Q: The target is the chorismate mutase domain of the bifunctional chorismate mutase/prephenate dehydratase from Enterobacter agglomerans.

Target sequence: MNPDNPLLALRDKISAVDKKLLTLLAERRLLAVEVAQAKLATHRPIRDVERERALLENLIVLGKAHNLDAHYITRLFQLVIEDSVLTQQALL

Starting nanobody, numbered sequentially: QVQLVETGGGLVQPGGSLRLSCTASGFTFSDYYMRWVRQAPGKGLEWLSGILPVTGIATYADSVKGRFTISRDNAKNTLYLQMNSLQPDDTAVYFCAAISPANYRLLLNPGGADYWGQGTQVTVSS

This is the structural model for those sequences.
Amino acid sequence: MNPDNPLLALRDKISAVDKKLLTLLAERRLLAVEVAQAKLATHRPIRDVERERALLENLIVLGKAHNLDAHYITRLFQLVIEDSVLTQQALL
Amino acid sequence: QVQLVETGGGLVQPGGSLRLSCTASGFTFSDYYMRWVRQAPGKGLEWLSGILPVTGIATYADSVKGRFTISRDNAKNTLYLQMNSLQPDDTAVYFCAAISPANYRLLLNPGGADYWGQGTQVTVSS
């Protein structure tokens, strides 16, 4: 007997999506480096609490359009934004 | 053996256009951040533009924004720079450069890259 295993096929598809997510996070980090370069050129601080709040509010609005709730988006992007801040701090 | 080879430079009149090409070999072009950097006579390196490997999001220095367009064709392992409205102060040697995402620290300055081309001369003169 050779039964189909649709769970394995779905796990492979989830893994393919996860690889794309990781690629996009890596590209977002490259943009964070470009932001660090611009901050050096203009003598701007790395931490900008008001900018981070505005970004998060916009992401919550965008996430709702995709049926992603505000709590999920908030927790996810707080981690992503903190990674960007840490990346910029380590470079400067 | 890694190579980046720029072509398309030359002499052009003010207001003219040129398209530069940079053909890559010896590495996986589609994995690399690509950038254009120029060096005017007697000057340091100036970053002009960069393009992300997967999303294709492009960034530009203020000095060229609206006049230059970076693009890439991953199937041909080729990076492009369309230059319009050229002026005499655009005269320089133009380099393409590649940066692995793993070496992102190299983005902090115009002289940072894993691989460099040899450059192509662009001269804008009447």

A: Every structure and binding outcome here comes from prediction, with nothing measured.

Q: In the binder's CDR1, Y33 lies against target E34 and hydrogen-bonds to it. What happens to binding with Y33→N?

A: Binding probably deteriorates. The mutant has no reliable modelled placement, but asparagine may be too short to replace tyrosine's ring and hydroxyl at E34. The starting design stays as the template, the best design so far.

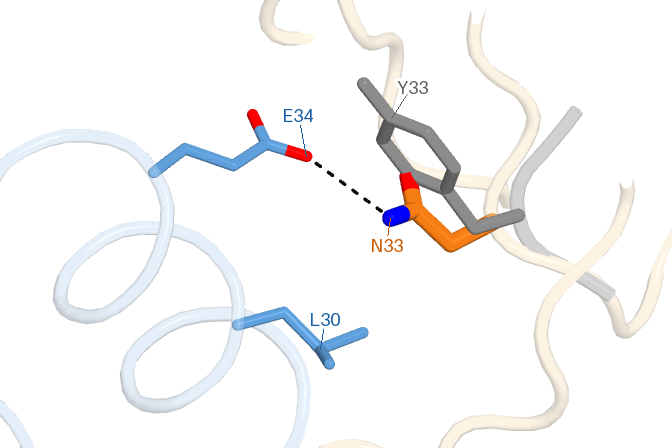
Y33→N near target L30 and E34, with the old side chain gray, the new one orange and target residues blue. In every panel, a dashed line is a polar contact in that particular model; only those that persist from model to model count as bonds in the text.

Q: Binder L52, in CDR2, rests against target E27, L30 and L31. Does L52→T strengthen binding?

A: No, predicted binding stays about the same, and the template keeps leucine. Threonine's contacts are uncertain, though the result suggests that leucine's full bulk is dispensable.

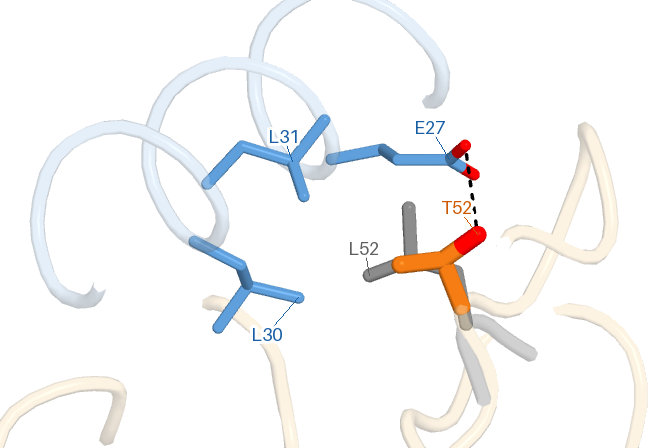
L52→T beside target E27, L30 and L31.

Q: N109 in the binder's CDR3 only grazes target Q37. Does the N109→Y mutant bind less or more avidly than the template?

A: About equally avidly, by prediction, so N109 stays. The model cannot place this mutant with confidence, leaving it unclear whether the ring finds a partner.

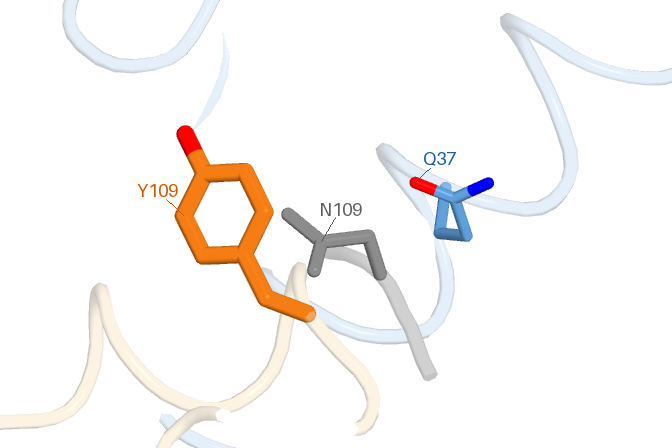
N109→Y near target Q37.

Q: Binder V54, in CDR2, touches target T23 and E27, and its backbone hydrogen-bonds to E27. What happens with V54→A?

A: Binding probably improves, and A54 enters the template. Alanine gives up the packing but keeps the backbone bond. Perhaps that bond is what matters, and a smaller side chain lets the loop settle more easily around the glutamate.

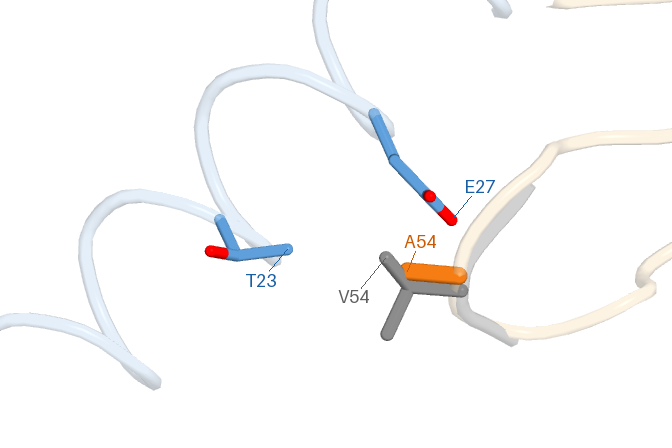
V54→A beside target T23 and E27.

Q: In this template, Y104 of CDR3 lies across target R29, L30, V33 and T87. Does Y104→I strengthen binding?

A: No, computed binding is about level, so Y104 stays. Isoleucine reaches only L30 and V33. Binder P101 leaves target L30, while binder R105 gains a hydrogen bond to the backbone of target L91, which may offset the lost packing.

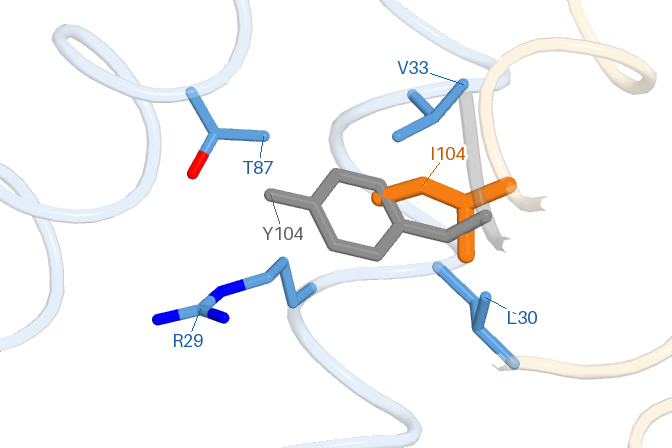
Y104→I among target R29, L30, V33 and T87.

Q: Is binding less or more avid with Y104→N, which puts a small polar group on that same patch?

A: It is predicted to be about equally avid, and the template is unchanged. Asparagine touches only target V33, binder L107 loses target L30, and binder R105 bonds to the backbone of target A90. Both replacements suggest that the loop can adjust to losing the ring.

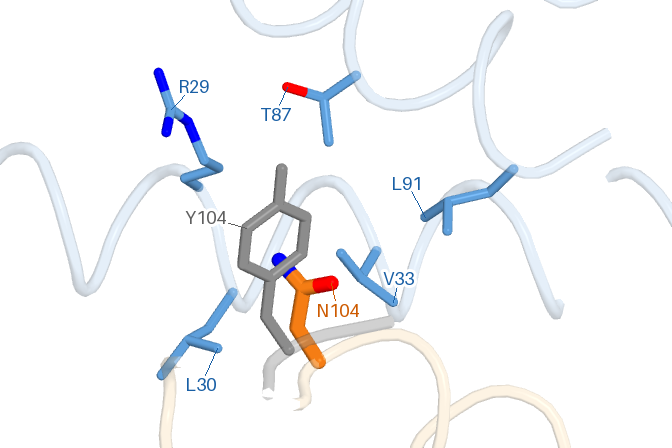
Y104→N with target R29, L30, V33, T87 and L91.

Q: Binder P110, in CDR3, has no consistent contact with the target. What does P110→L do to binding?

A: Binding probably deteriorates slightly, so proline stays. Leucine just brushes target Q37. Binder I57 gains target L31 and binder Y104 gains target L91, but binder Y104 and L107 both lose target L30. Proline's rigidity may help hold the loop in position.

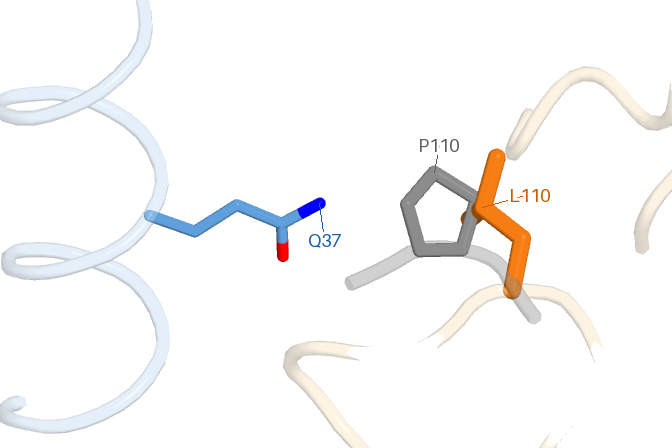
P110→L near target Q37.

Q: Binder L107, also in CDR3, sits against target L30 and V33. Does L107→I strengthen binding?

A: No, modelled binding hardly moves, and L107 is retained. Isoleucine keeps those contacts and adds target E34, while binder P101 loses L30. The isomers seem to serve this hydrophobic patch similarly.

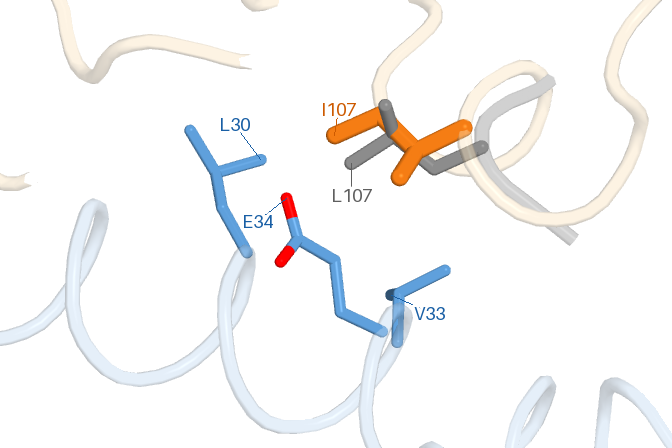
L107→I beside target L30, V33 and E34.

Q: Its neighbor, binder L108, leans on target L91. Does the L108→P mutant bind less or more avidly than the template?

A: Less avidly, by prediction, so it is set aside. No dependable bound arrangement emerges. Proline shortens the hydrophobic reach and constrains the backbone, and either could be responsible.

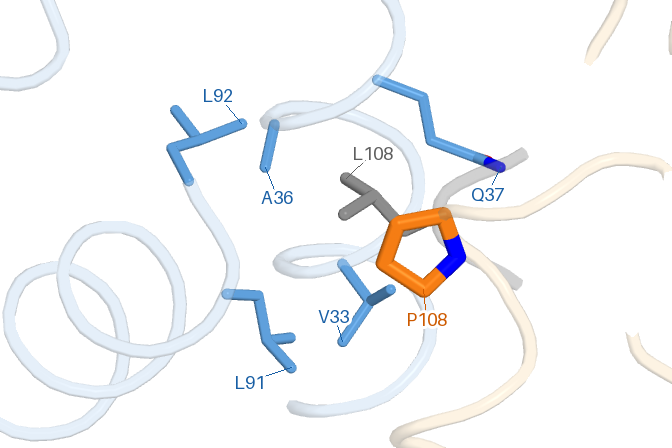
L108→P near target V33, A36, Q37, L91 and L92.

Q: P101 in the binder's CDR3 contacts target L30. What happens when the binder carries P101→G?

A: Binding probably stays level, and the template keeps proline. Glycine makes no lasting contact, and binder L107 also loses L30, while binder Y104 gains target L91. The proline's contact appears to be minor or easily compensated.

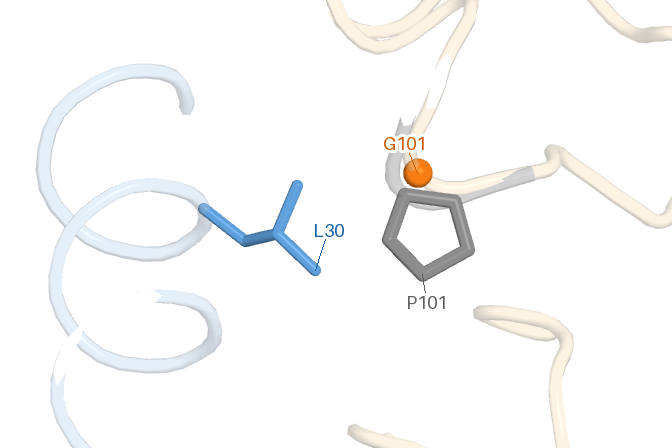
P101→G beside target L30.

Q: Binder T59, in CDR2, touches target E34 and hydrogen-bonds to it. Does T59→N strengthen binding?

A: No, it is expected to stay about the same, so T59 remains. Asparagine keeps the hydrogen bond, which may be enough here. Binder Y104 and L107 lose target L30, while Y104 gains target L91 and binder R105 bonds to the backbone of target A90.

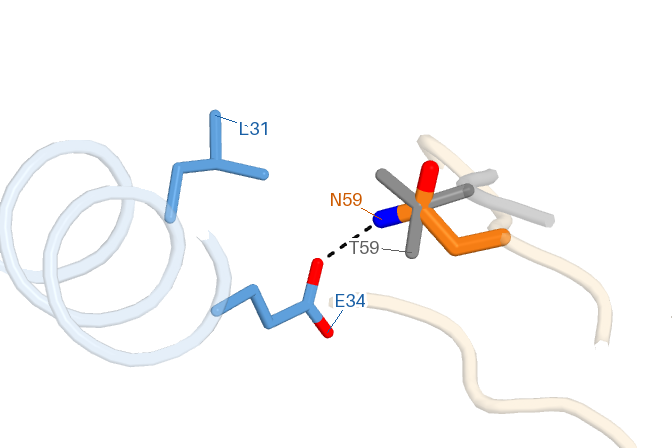
T59→N near target L31 and E34.

Q: With T59→Y at that same E34 contact, is binding less or more avid?

A: Far less avid in the prediction, and threonine stays. The mutant's placement is too uncertain to read contacts from. Tyrosine can donate a hydrogen bond just as threonine and asparagine can, so its bulk is the likelier problem.

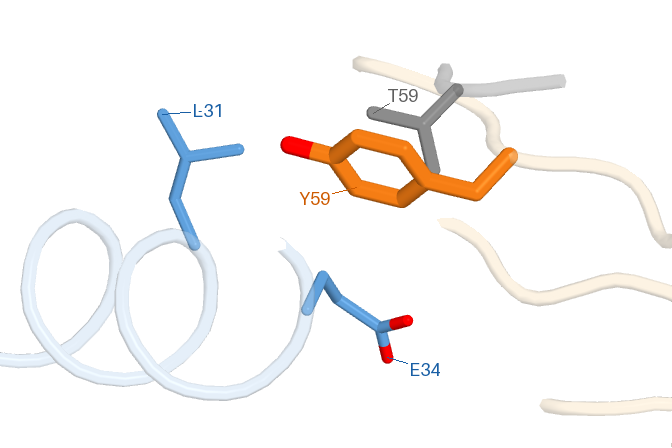
T59→Y near target L31 and E34.

Q: Back in CDR3, binder L108 contacts target L91. What happens to binding with L108→I?

A: Binding probably improves, and I108 joins A54 in the template. Isoleucine keeps L91 and also meets target V33, A36, Q37 and L40. Branching closer to the backbone seems to fit this largely hydrophobic helical surface better, without the constraint that proline imposes.

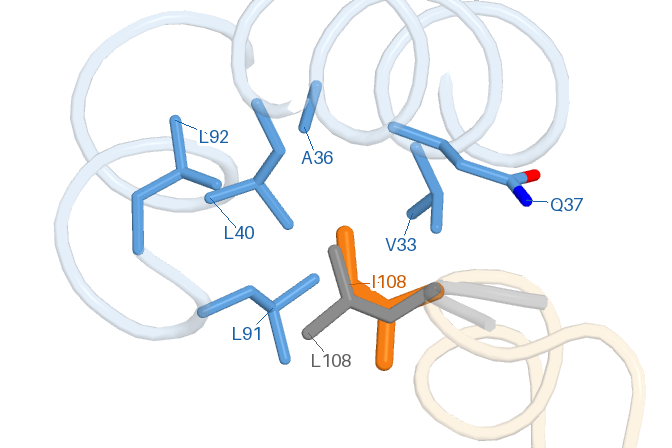
L108→I among target V33, A36, Q37, L40, L91 and L92.

Q: Binder L52 still rests on target E27, L30 and L31. Does L52→V strengthen binding?

A: Yes, it is predicted to, and V52 is carried forward. Valine keeps E27 and L31 but releases L30. Target E34 changes partners, losing binder T59 and gaining a salt bridge with binder R35, plus a hydrogen bond and packing from framework W47. Binder I108 loses target Q37.

A shorter side chain may let the binder settle where R35 can reach E34. Similarly sized threonine brings no predicted gain, perhaps because it is polar or because it sits in an earlier template.

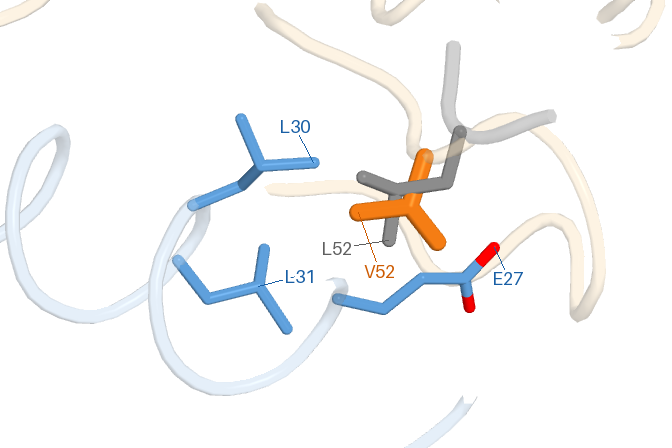
L52→V beside target E27, L30 and L31.

Q: Next to it, binder P53 presses against target E27. Does the P53→K mutant bind less or more avidly than the template?

A: Less avidly, as modelled, so proline stays. Lysine only skims target T23 and E27, with no salt bridge despite its charge. Binder T55 loses its backbone bond to E27, and binder P101 loses target L30. Proline probably shapes the turn that presents the backbone to E27.

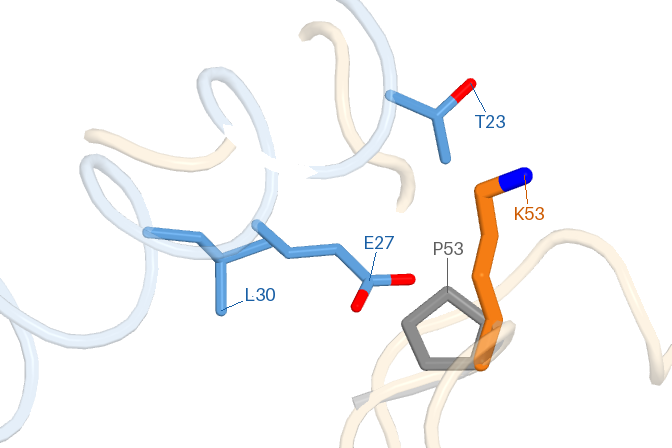
P53→K near target T23, E27 and L30.

Q: Binder V52 touches target E27 and L31. What happens with V52→H?

A: Binding probably deteriorates sharply, and valine stays. Histidine touches target E27, L30 and L31 and hydrogen-bonds to E34. Binder T59 returns to E34 and binder I57 meets L31, but E34 loses its salt bridge to R35 and its bond to W47, and binder Y33 loses L30. The added contacts seem a poor trade for that arrangement.

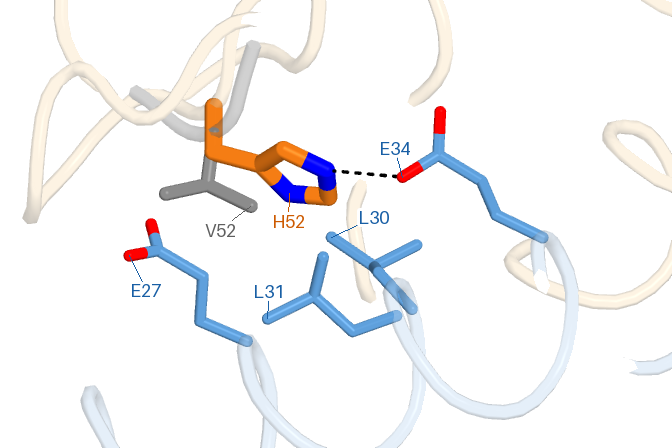
V52→H among target E27, L30, L31 and E34.

Q: Binder R35, in CDR1, forms the salt bridge with target E34. Does R35→S strengthen binding?

A: No, predicted binding gets far weaker, so arginine stays. Serine has no stable target contact, and binder W47 loses its hold on target E34 and Q37. Binder T59 returns to E34 and binder I57 meets target L31 without making up the loss. This supports the inference that arginine's charge and reach anchor this part of the interface.

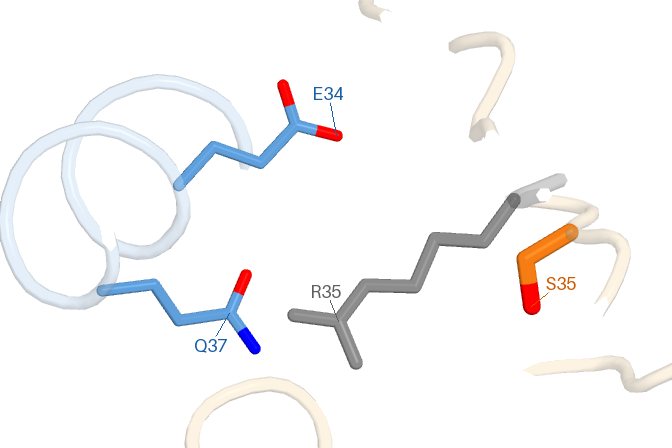
R35→S near target E34 and Q37.

Q: V52→F puts an aromatic ring where the binder's valine meets target E27 and L31. Is binding less or more avid?

A: Less avid, by prediction, and the template keeps valine. Phenylalanine covers target E27, L30, L31 and E34, binder T59 regains E34, and binder I108 regains target Q37. Yet E34 loses the R35 salt bridge, the W47 hydrogen bond and packing from Y33. Like leucine and histidine, phenylalanine may be too large to let R35 engage.

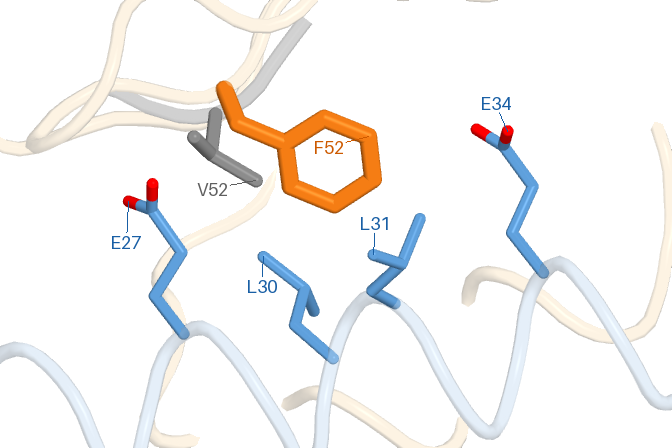
V52→F among target E27, L30, L31 and E34.

Q: Which design comes out best overall?

A: The one carrying L52→V/V54→A/L108→I. It is predicted to bind far better than the starting design, with moderate confidence in its modelled interface.

Final sequence: QVQLVETGGGLVQPGGSLRLSCTASGFTFSDYYMRWVRQAPGKGLEWLSGIVPATGIATYADSVKGRFTISRDNAKNTLYLQMNSLQPDDTAVYFCAAISPANYRLLINPGGADYWGQGTQVTVSS

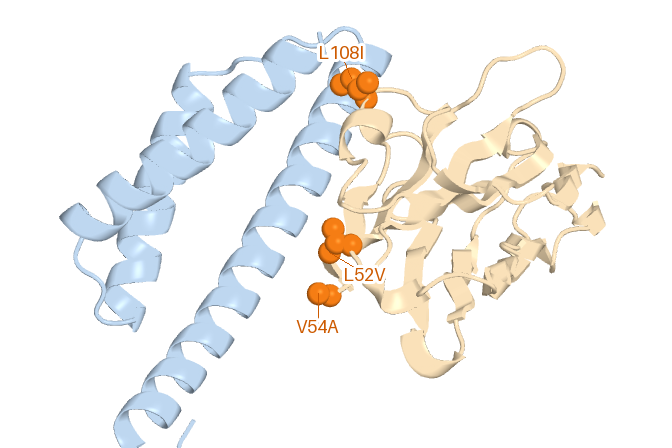
The final complex, with the target pale blue, the binder pale orange and side chains that differ from the start as orange spheres.

Q: What does this target want from a binder?

A: The predictions favor well-placed partners for target E34 and E27. At E34, that means a long, positive side chain at binder position 35, supported by hydrogen bonds from Y33 and W47. At E27, it means a compact CDR2 turn, with proline at 53, a small residue at 54 and hydrogen bonds from T55 and the backbone. Between them, position 52 does best with small, hydrophobic valine.

They also favor isoleucine at binder position 108, against target V33, A36, L40 and L91. Binder positions 101, 104 and 107 cover the patch around target L30 and V33 but tolerate the replacements tried. Framework D62 forms a modelled salt bridge with target R44, though no mutant tests its value.

The changes to avoid in the binder are rings at 52 or 59, short polar residues at 33 or 35, lysine at 53, proline at 108 and, more mildly, leucine at 110. Extra contacts do not improve predicted binding here when they come at the cost of the salt bridge to E34.